# Nanobody variants against a bacterial dimethyladenosine transferase

The surface covered by the nanobody on this bacterial dimethyladenosine transferase had three parts: a helical stretch bearing leucines, a valine, a tyrosine and an arginine; strands rich in methionines and aromatic rings; and neighboring loops with several small or polar residues.

Target sequence: MSHHQVSRSIVIEAPAEQIFDVLASPRRHPLFDGSGSVRGVVAGPERLSLGATFGMEMRMGLPYRMTNRVVEFEDGRLITWRHMGAHRWRWELEPRSDGTTLVTETFDYSYSGTLLYQLVGAPARNARAIEQTLPRLKRLVEEGTADPEG

Starting nanobody (VHH): QVQLQESGGGLVQAGGSLRLSCTASGRTFLIKGMGWFRQAPGKDREFVAAIAARSGRTDNAGSVKGRFTISRDNAKNTVYLQMNSLKPEDTAVYYCAAVVIFPGPDGGYAEYWGQGTQVTVSS

All structures and outcomes here were predicted by a model, and none was measured experimentally. Residues are numbered sequentially along each chain, without an antibody numbering scheme. Every change was made to the binder, on the best design so far, called the incumbent. The starting design had no reliable pose on the target.

## 1. R57Y/G107Y

R57Y/G107Y underperformed the starting design in silico and was dropped. Tyrosines in CDR2 and CDR3 added aromatic surface, but neither design could be placed reliably, so no contacts explained the decline.

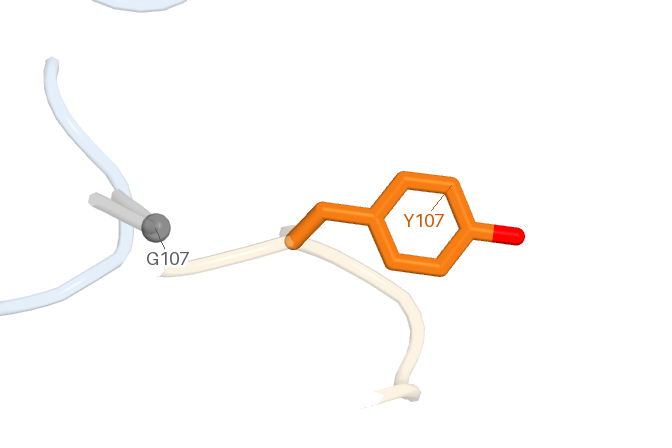
G107Y with the old binder laid onto the new pose, the old side chain gray and the new orange; target residues, blue in other close-ups, are too distant to be drawn. In every panel, a dashed line is a polar contact in that particular model; the description keeps to bonds found in a majority of the models.

## 2. G33A/G104M

G33A/G104M performed about as well as the starting design, which remained the incumbent. A33 in CDR1 grazed target L116, L119 and V120, while M104 in CDR3 lay against target M66. These hydrophobic contacts brought no net gain.

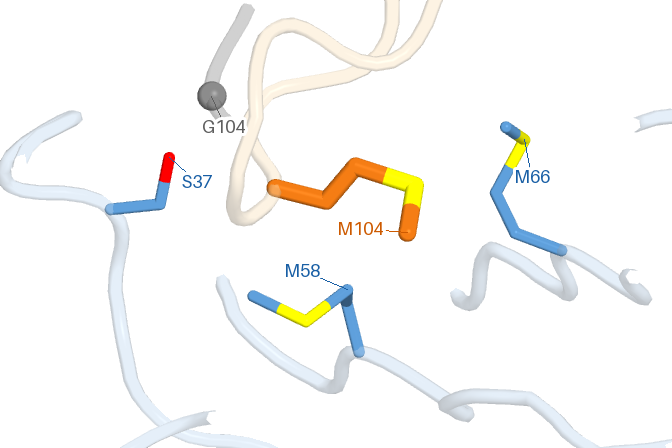
G104M with target S37, M58 and M66, the old binder laid onto the new pose.

## 3. I101R/G107L

I101R/G107L outperformed the starting design in silico and became the incumbent. Both CDR3 residues met the target in a now defined pose. L107 rested against target S35, W89 and A129, and R101 lay along target R125 despite their shared positive charge. Arginines can stack their flat ends, which may have offset the repulsion, but neither change could be credited alone.

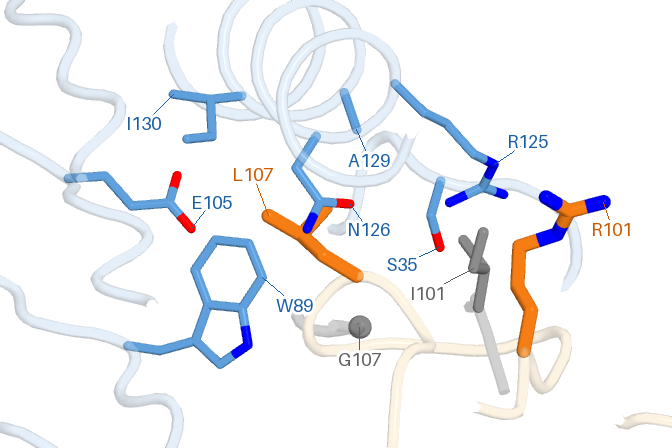
I101R/G107L with target S35, W89, R125 and A129, the old binder laid onto the new pose.

## 4. A52Y/V99Y

A52Y/V99Y came out level with the incumbent and was not kept. In CDR2, A52 had contacted target L119, and Y52 also reached L115 and L116. In CDR3, Y99 kept the valine's partners, target L116 and Y117. The pose shifted, suggesting that the rings were accommodated by repositioning the binder.

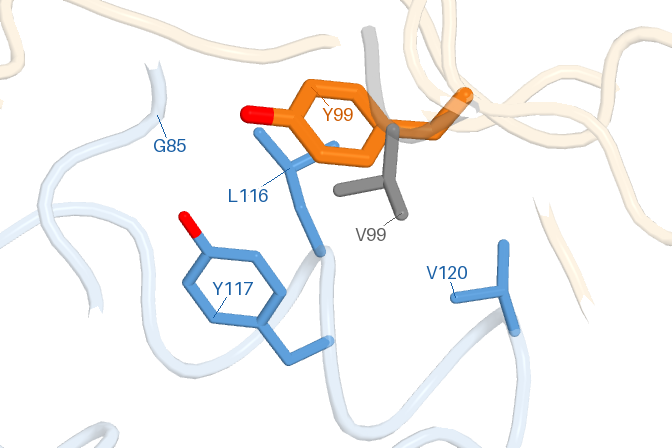
V99Y with target G85, L116, Y117 and V120.

## 5. L107K/Y109T

L107K/Y109T underperformed by a wide margin. In the incumbent's CDR3, L107 had met target S35, W89 and A129. Y109 had nestled among target Y117, A122, R125 and N126, with backbone hydrogen bonds to H83 and H87. The variant had no dependable pose, perhaps because of the new charge, the lost ring or both.

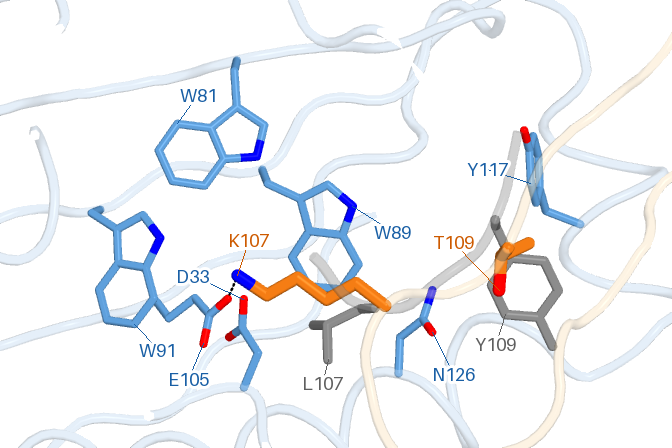
L107K/Y109T with target D33, W89, E105, Y117 and N126.

## 6. G33L/G104L

With G33L/G104L, the design greatly underperformed the incumbent. G33 had brushed target L116 and V120, and the G104 backbone had hydrogen-bonded to target S35. No reliable pose remained. Leucine needs more room and allows fewer backbone shapes than glycine, which could have disturbed either loop.

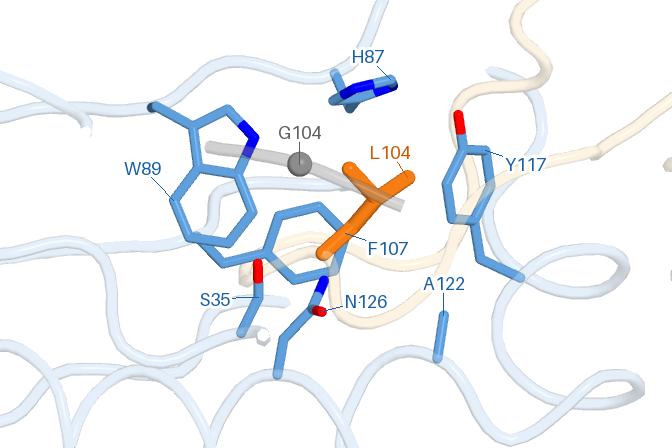
G104L with target S35, H87 and W89, the variant laid onto the earlier pose.

## 7. D59S/Y109N

D59S/Y109N underperformed heavily in silico, and its placement became uncertain. D59 in CDR2 had only skimmed target L119, whereas Y109 had lain against target Y117, A122, R125 and N126. Trading that broad ring for a small amide seemed the likelier cause, though it was not isolated.

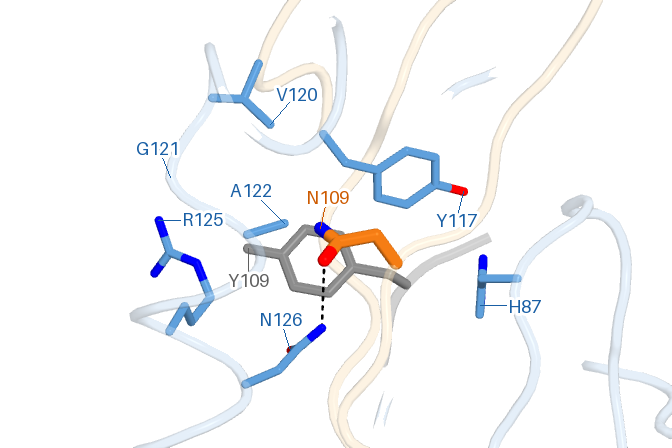
Y109N with target H87, Y117, A122, R125 and N126.

## 8. A52W

The single change A52W greatly underperformed the incumbent. Alanine's methyl group had sat against target L119, and with tryptophan the binder found no settled pose. Tyrosine had been tolerated here alongside V99Y, in a different pose, so the still larger indole may have exceeded the room available.

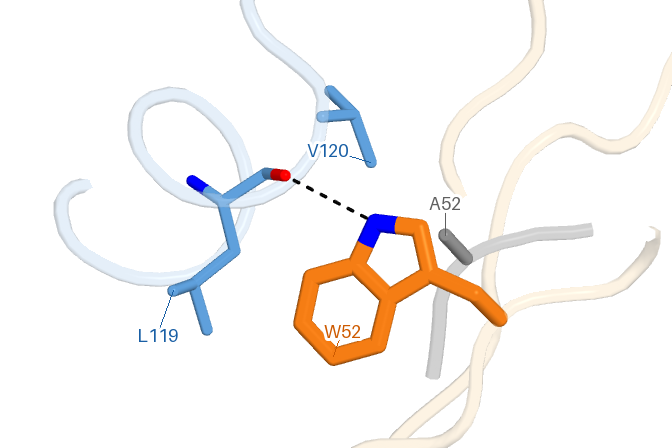
A52W with target L119 and V120.

## 9. K32E/G35T

K32E/G35T underperformed severely. In CDR1, K32 had leaned on target V120, and G35 had lightly touched target L116. The variant could not be placed with confidence, leaving it unclear whether the charge reversal or the added branched side chain was responsible.

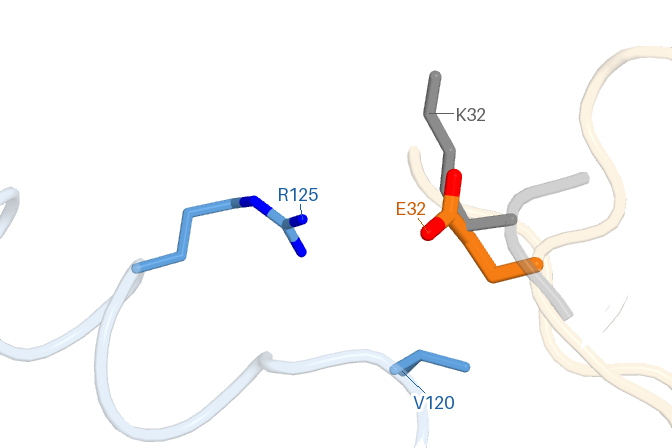
K32E with target V120 and R125.

## 10. K32S

K32S roughly matched the incumbent and was not adopted. Serine kept the contact with target V120, suggesting that lysine's charge and length were dispensable. Elsewhere, binder P103 gained contact with target Y64, while binder L107 and Y109 gained packing and a hydrogen bond, respectively, with target R125. Binder L30 and A50 lost touch with target M60 and L116.

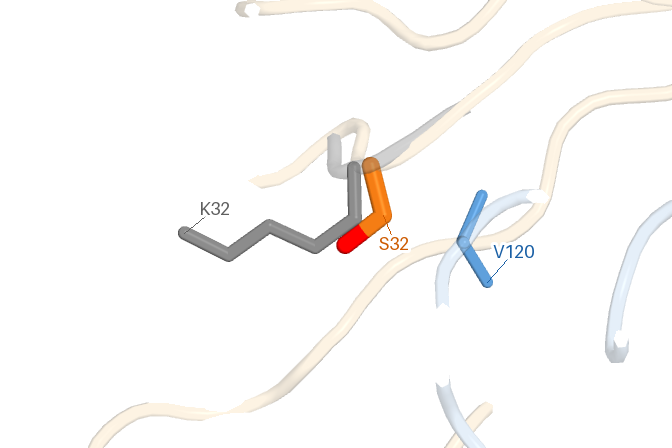
K32S with target V120.

## 11. F29Y/A50L

F29Y/A50L made little difference in silico, and the incumbent stayed. In CDR1, F29 had rested on target M60, but Y29 found no steady partner. In CDR2, L50 kept alanine's contact with target L116 and added L115. Gain and loss may have canceled, although the pose also changed.

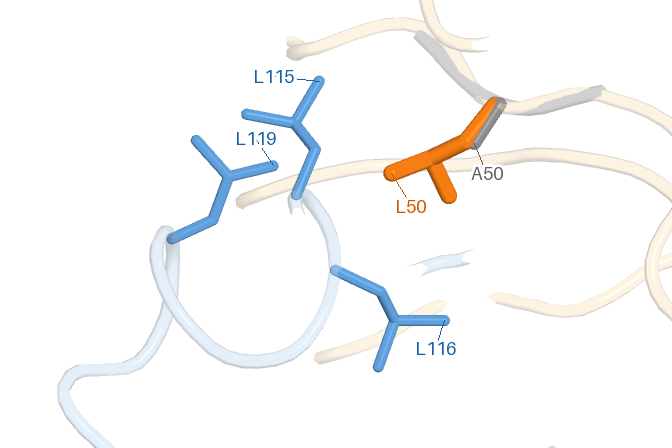
A50L with target L115, L116 and L119, the old binder laid onto the new pose.

## 12. R101E

R101E performed on a par with the incumbent, so arginine was retained. Glutamate replaced the like-charge pairing with a salt bridge to target R125, and binder D106 and Y109 gained contacts with target H29 and F107, respectively. Charged groups give up water to pair, which may explain why the better charge match yielded no advantage.

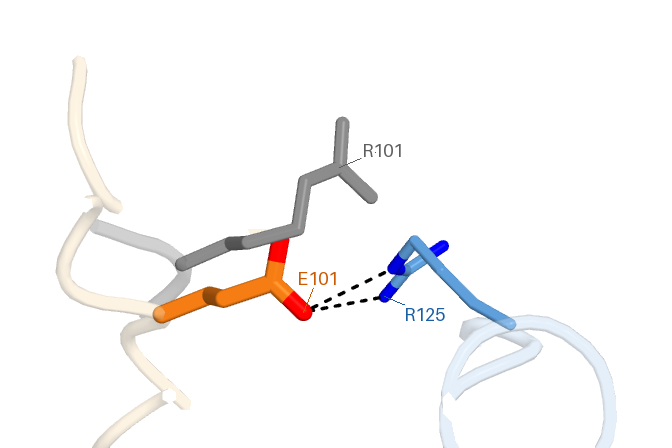
R101E with target R125.

## 13. Y109T/A110Q

Y109T/A110Q underperformed by a large margin and lacked a trustworthy pose. Threonine removed the ring that had lain against the target's helical face. Glutamine enlarged the adjacent CDR3 residue, which had just grazed target H83, H87 and Y117. The result again pointed toward Y109, though crowding at 110 remained possible.

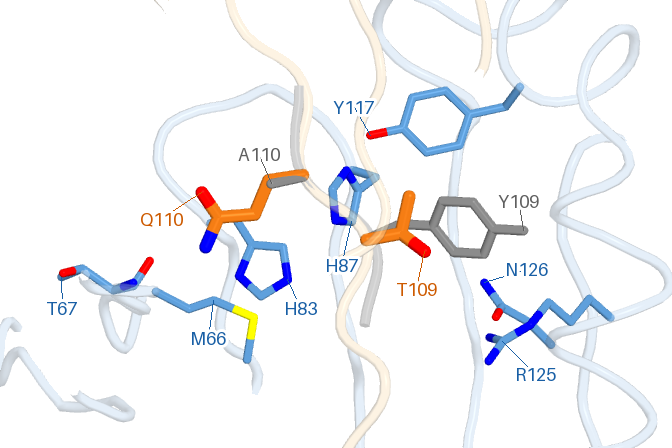
Y109T/A110Q with target H83, H87, Y117 and R125, the variant laid onto the earlier pose.

## 14. G33P/L107P

In silico, G33P/L107P greatly underperformed the incumbent. G33 had sat at the edge of target L116 and V120, and L107 against target S35, W89 and A129. No clear pose survived. Proline restricts the backbone and removes its amide hydrogen, so either loop may have been distorted.

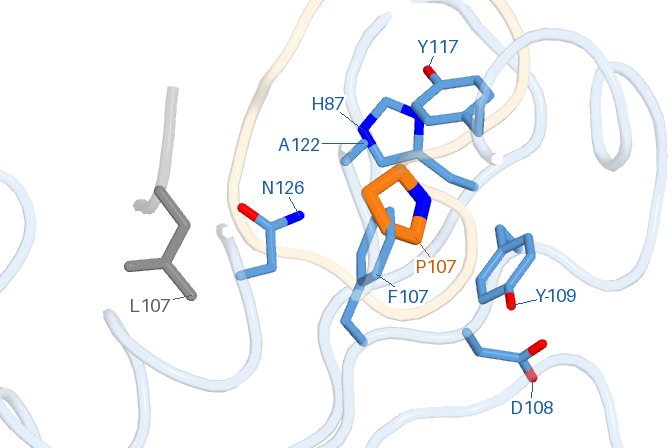
L107P with target H87, F107, Y117 and N126, the variant laid onto the earlier pose.

## 15. F29S/I51L

F29S/I51L outperformed the incumbent and replaced it. S29 gave up phenylalanine's contact with target M60, and L51 in CDR2 only brushed target L119, as isoleucine had. Elsewhere, binder E111 gained a hydrogen bond to target S112, while binder A50 lost contact with target L116. The changed residues' own contacts did not explain the gain, which may have come from loop rearrangement.

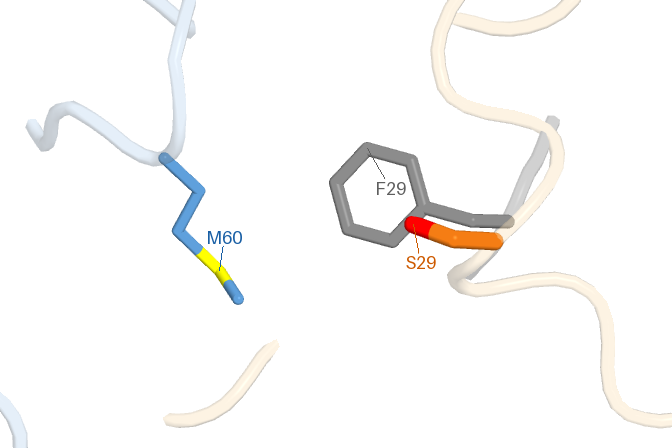
F29S with target M60.

## 16. Y109M/E111I

Y109M/E111I sharply underperformed the new incumbent. Y109 had contacted target Y117, A122 and N126, with a backbone hydrogen bond to H87. E111, also in CDR3, had touched target G85 and hydrogen-bonded to S112 and Y117. The pose became unreliable, suggesting that hydrophobic bulk could not replace the ring, the carboxylate or both.

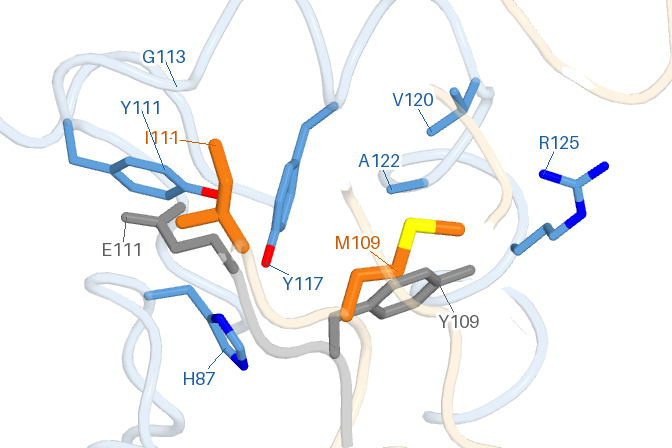
Y109M/E111I with target H87, Y117, A122 and R125.

## 17. L107G

L107G outperformed the incumbent by a wide margin in silico and was kept. Restoring the original glycine exchanged leucine's packing against target S35, W89 and A129 for a backbone hydrogen bond to S35. Binder D106 gained a hydrogen bond to target W81, the P103 backbone gained one to target Y64, and framework F37 reached target L116. Binder G104 lost its bond to target S35, and binder P105 and Y112 left target M56 and M84. Glycine's small size and flexibility probably let CDR3 settle more favorably.

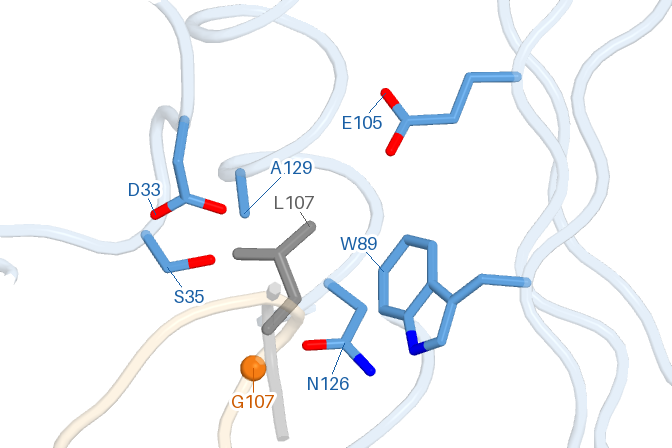
L107G with target D33, S35, W89, E105 and A129.

## The final design

The best design was variant 17, which differed from the start by F29S/I51L/I101R. It far outperformed the start in silico and had a confidently predicted interface.

Final sequence: QVQLQESGGGLVQAGGSLRLSCTASGRTSLIKGMGWFRQAPGKDREFVAALAARSGRTDNAGSVKGRFTISRDNAKNTVYLQMNSLKPEDTAVYYCAAVVRFPGPDGGYAEYWGQGTQVTVSS

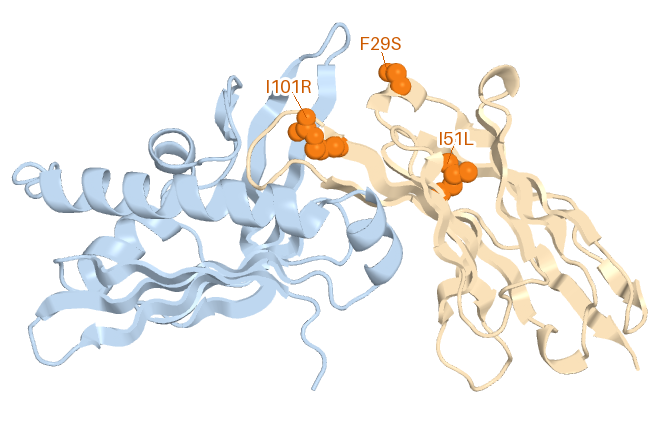
The final complex, with the target pale blue, the binder pale orange and the side chains changed by F29S/I51L/I101R as orange spheres.

## What this target wants from a binder

The predictions favored an interface carried mainly by CDR3. Hydrophobic F102, P103 and P105 covered target Y64, M84, M60 and M66. D106 lay against target W81, H83 and W89, with backbone hydrogen bonds to D33, S35 and W89, despite nearby target acids. Glycine at binder position 107, in place of leucine, was the only isolated improvement.

The models also favored tyrosine at 109, against the target's helical face, and glutamate at 111, hydrogen-bonded to target Y117. Every replacement of Y109 underperformed greatly, though always alongside another change, and E111 was only replaced together with it. Position 101 accepted either arginine or glutamate beside target R125.

Around these, binder F37, F47, A52, R57 and V99 covered target L115, L116 and L119, a patch suited to nonpolar side-chain surface. Extra bulk at binder positions 50, 52 and 99 brought no gain. Serine at 29 and leucine at 51 were favored as a pair, and position 32 tolerated lysine or serine.

The predictions argued against tryptophan at 52 and against losing the ring at 109. They also disfavored G33L/G104L, G33P/L107P and K32E/G35T, paired changes that each replaced at least one loop glycine with a bulkier or stiffer residue.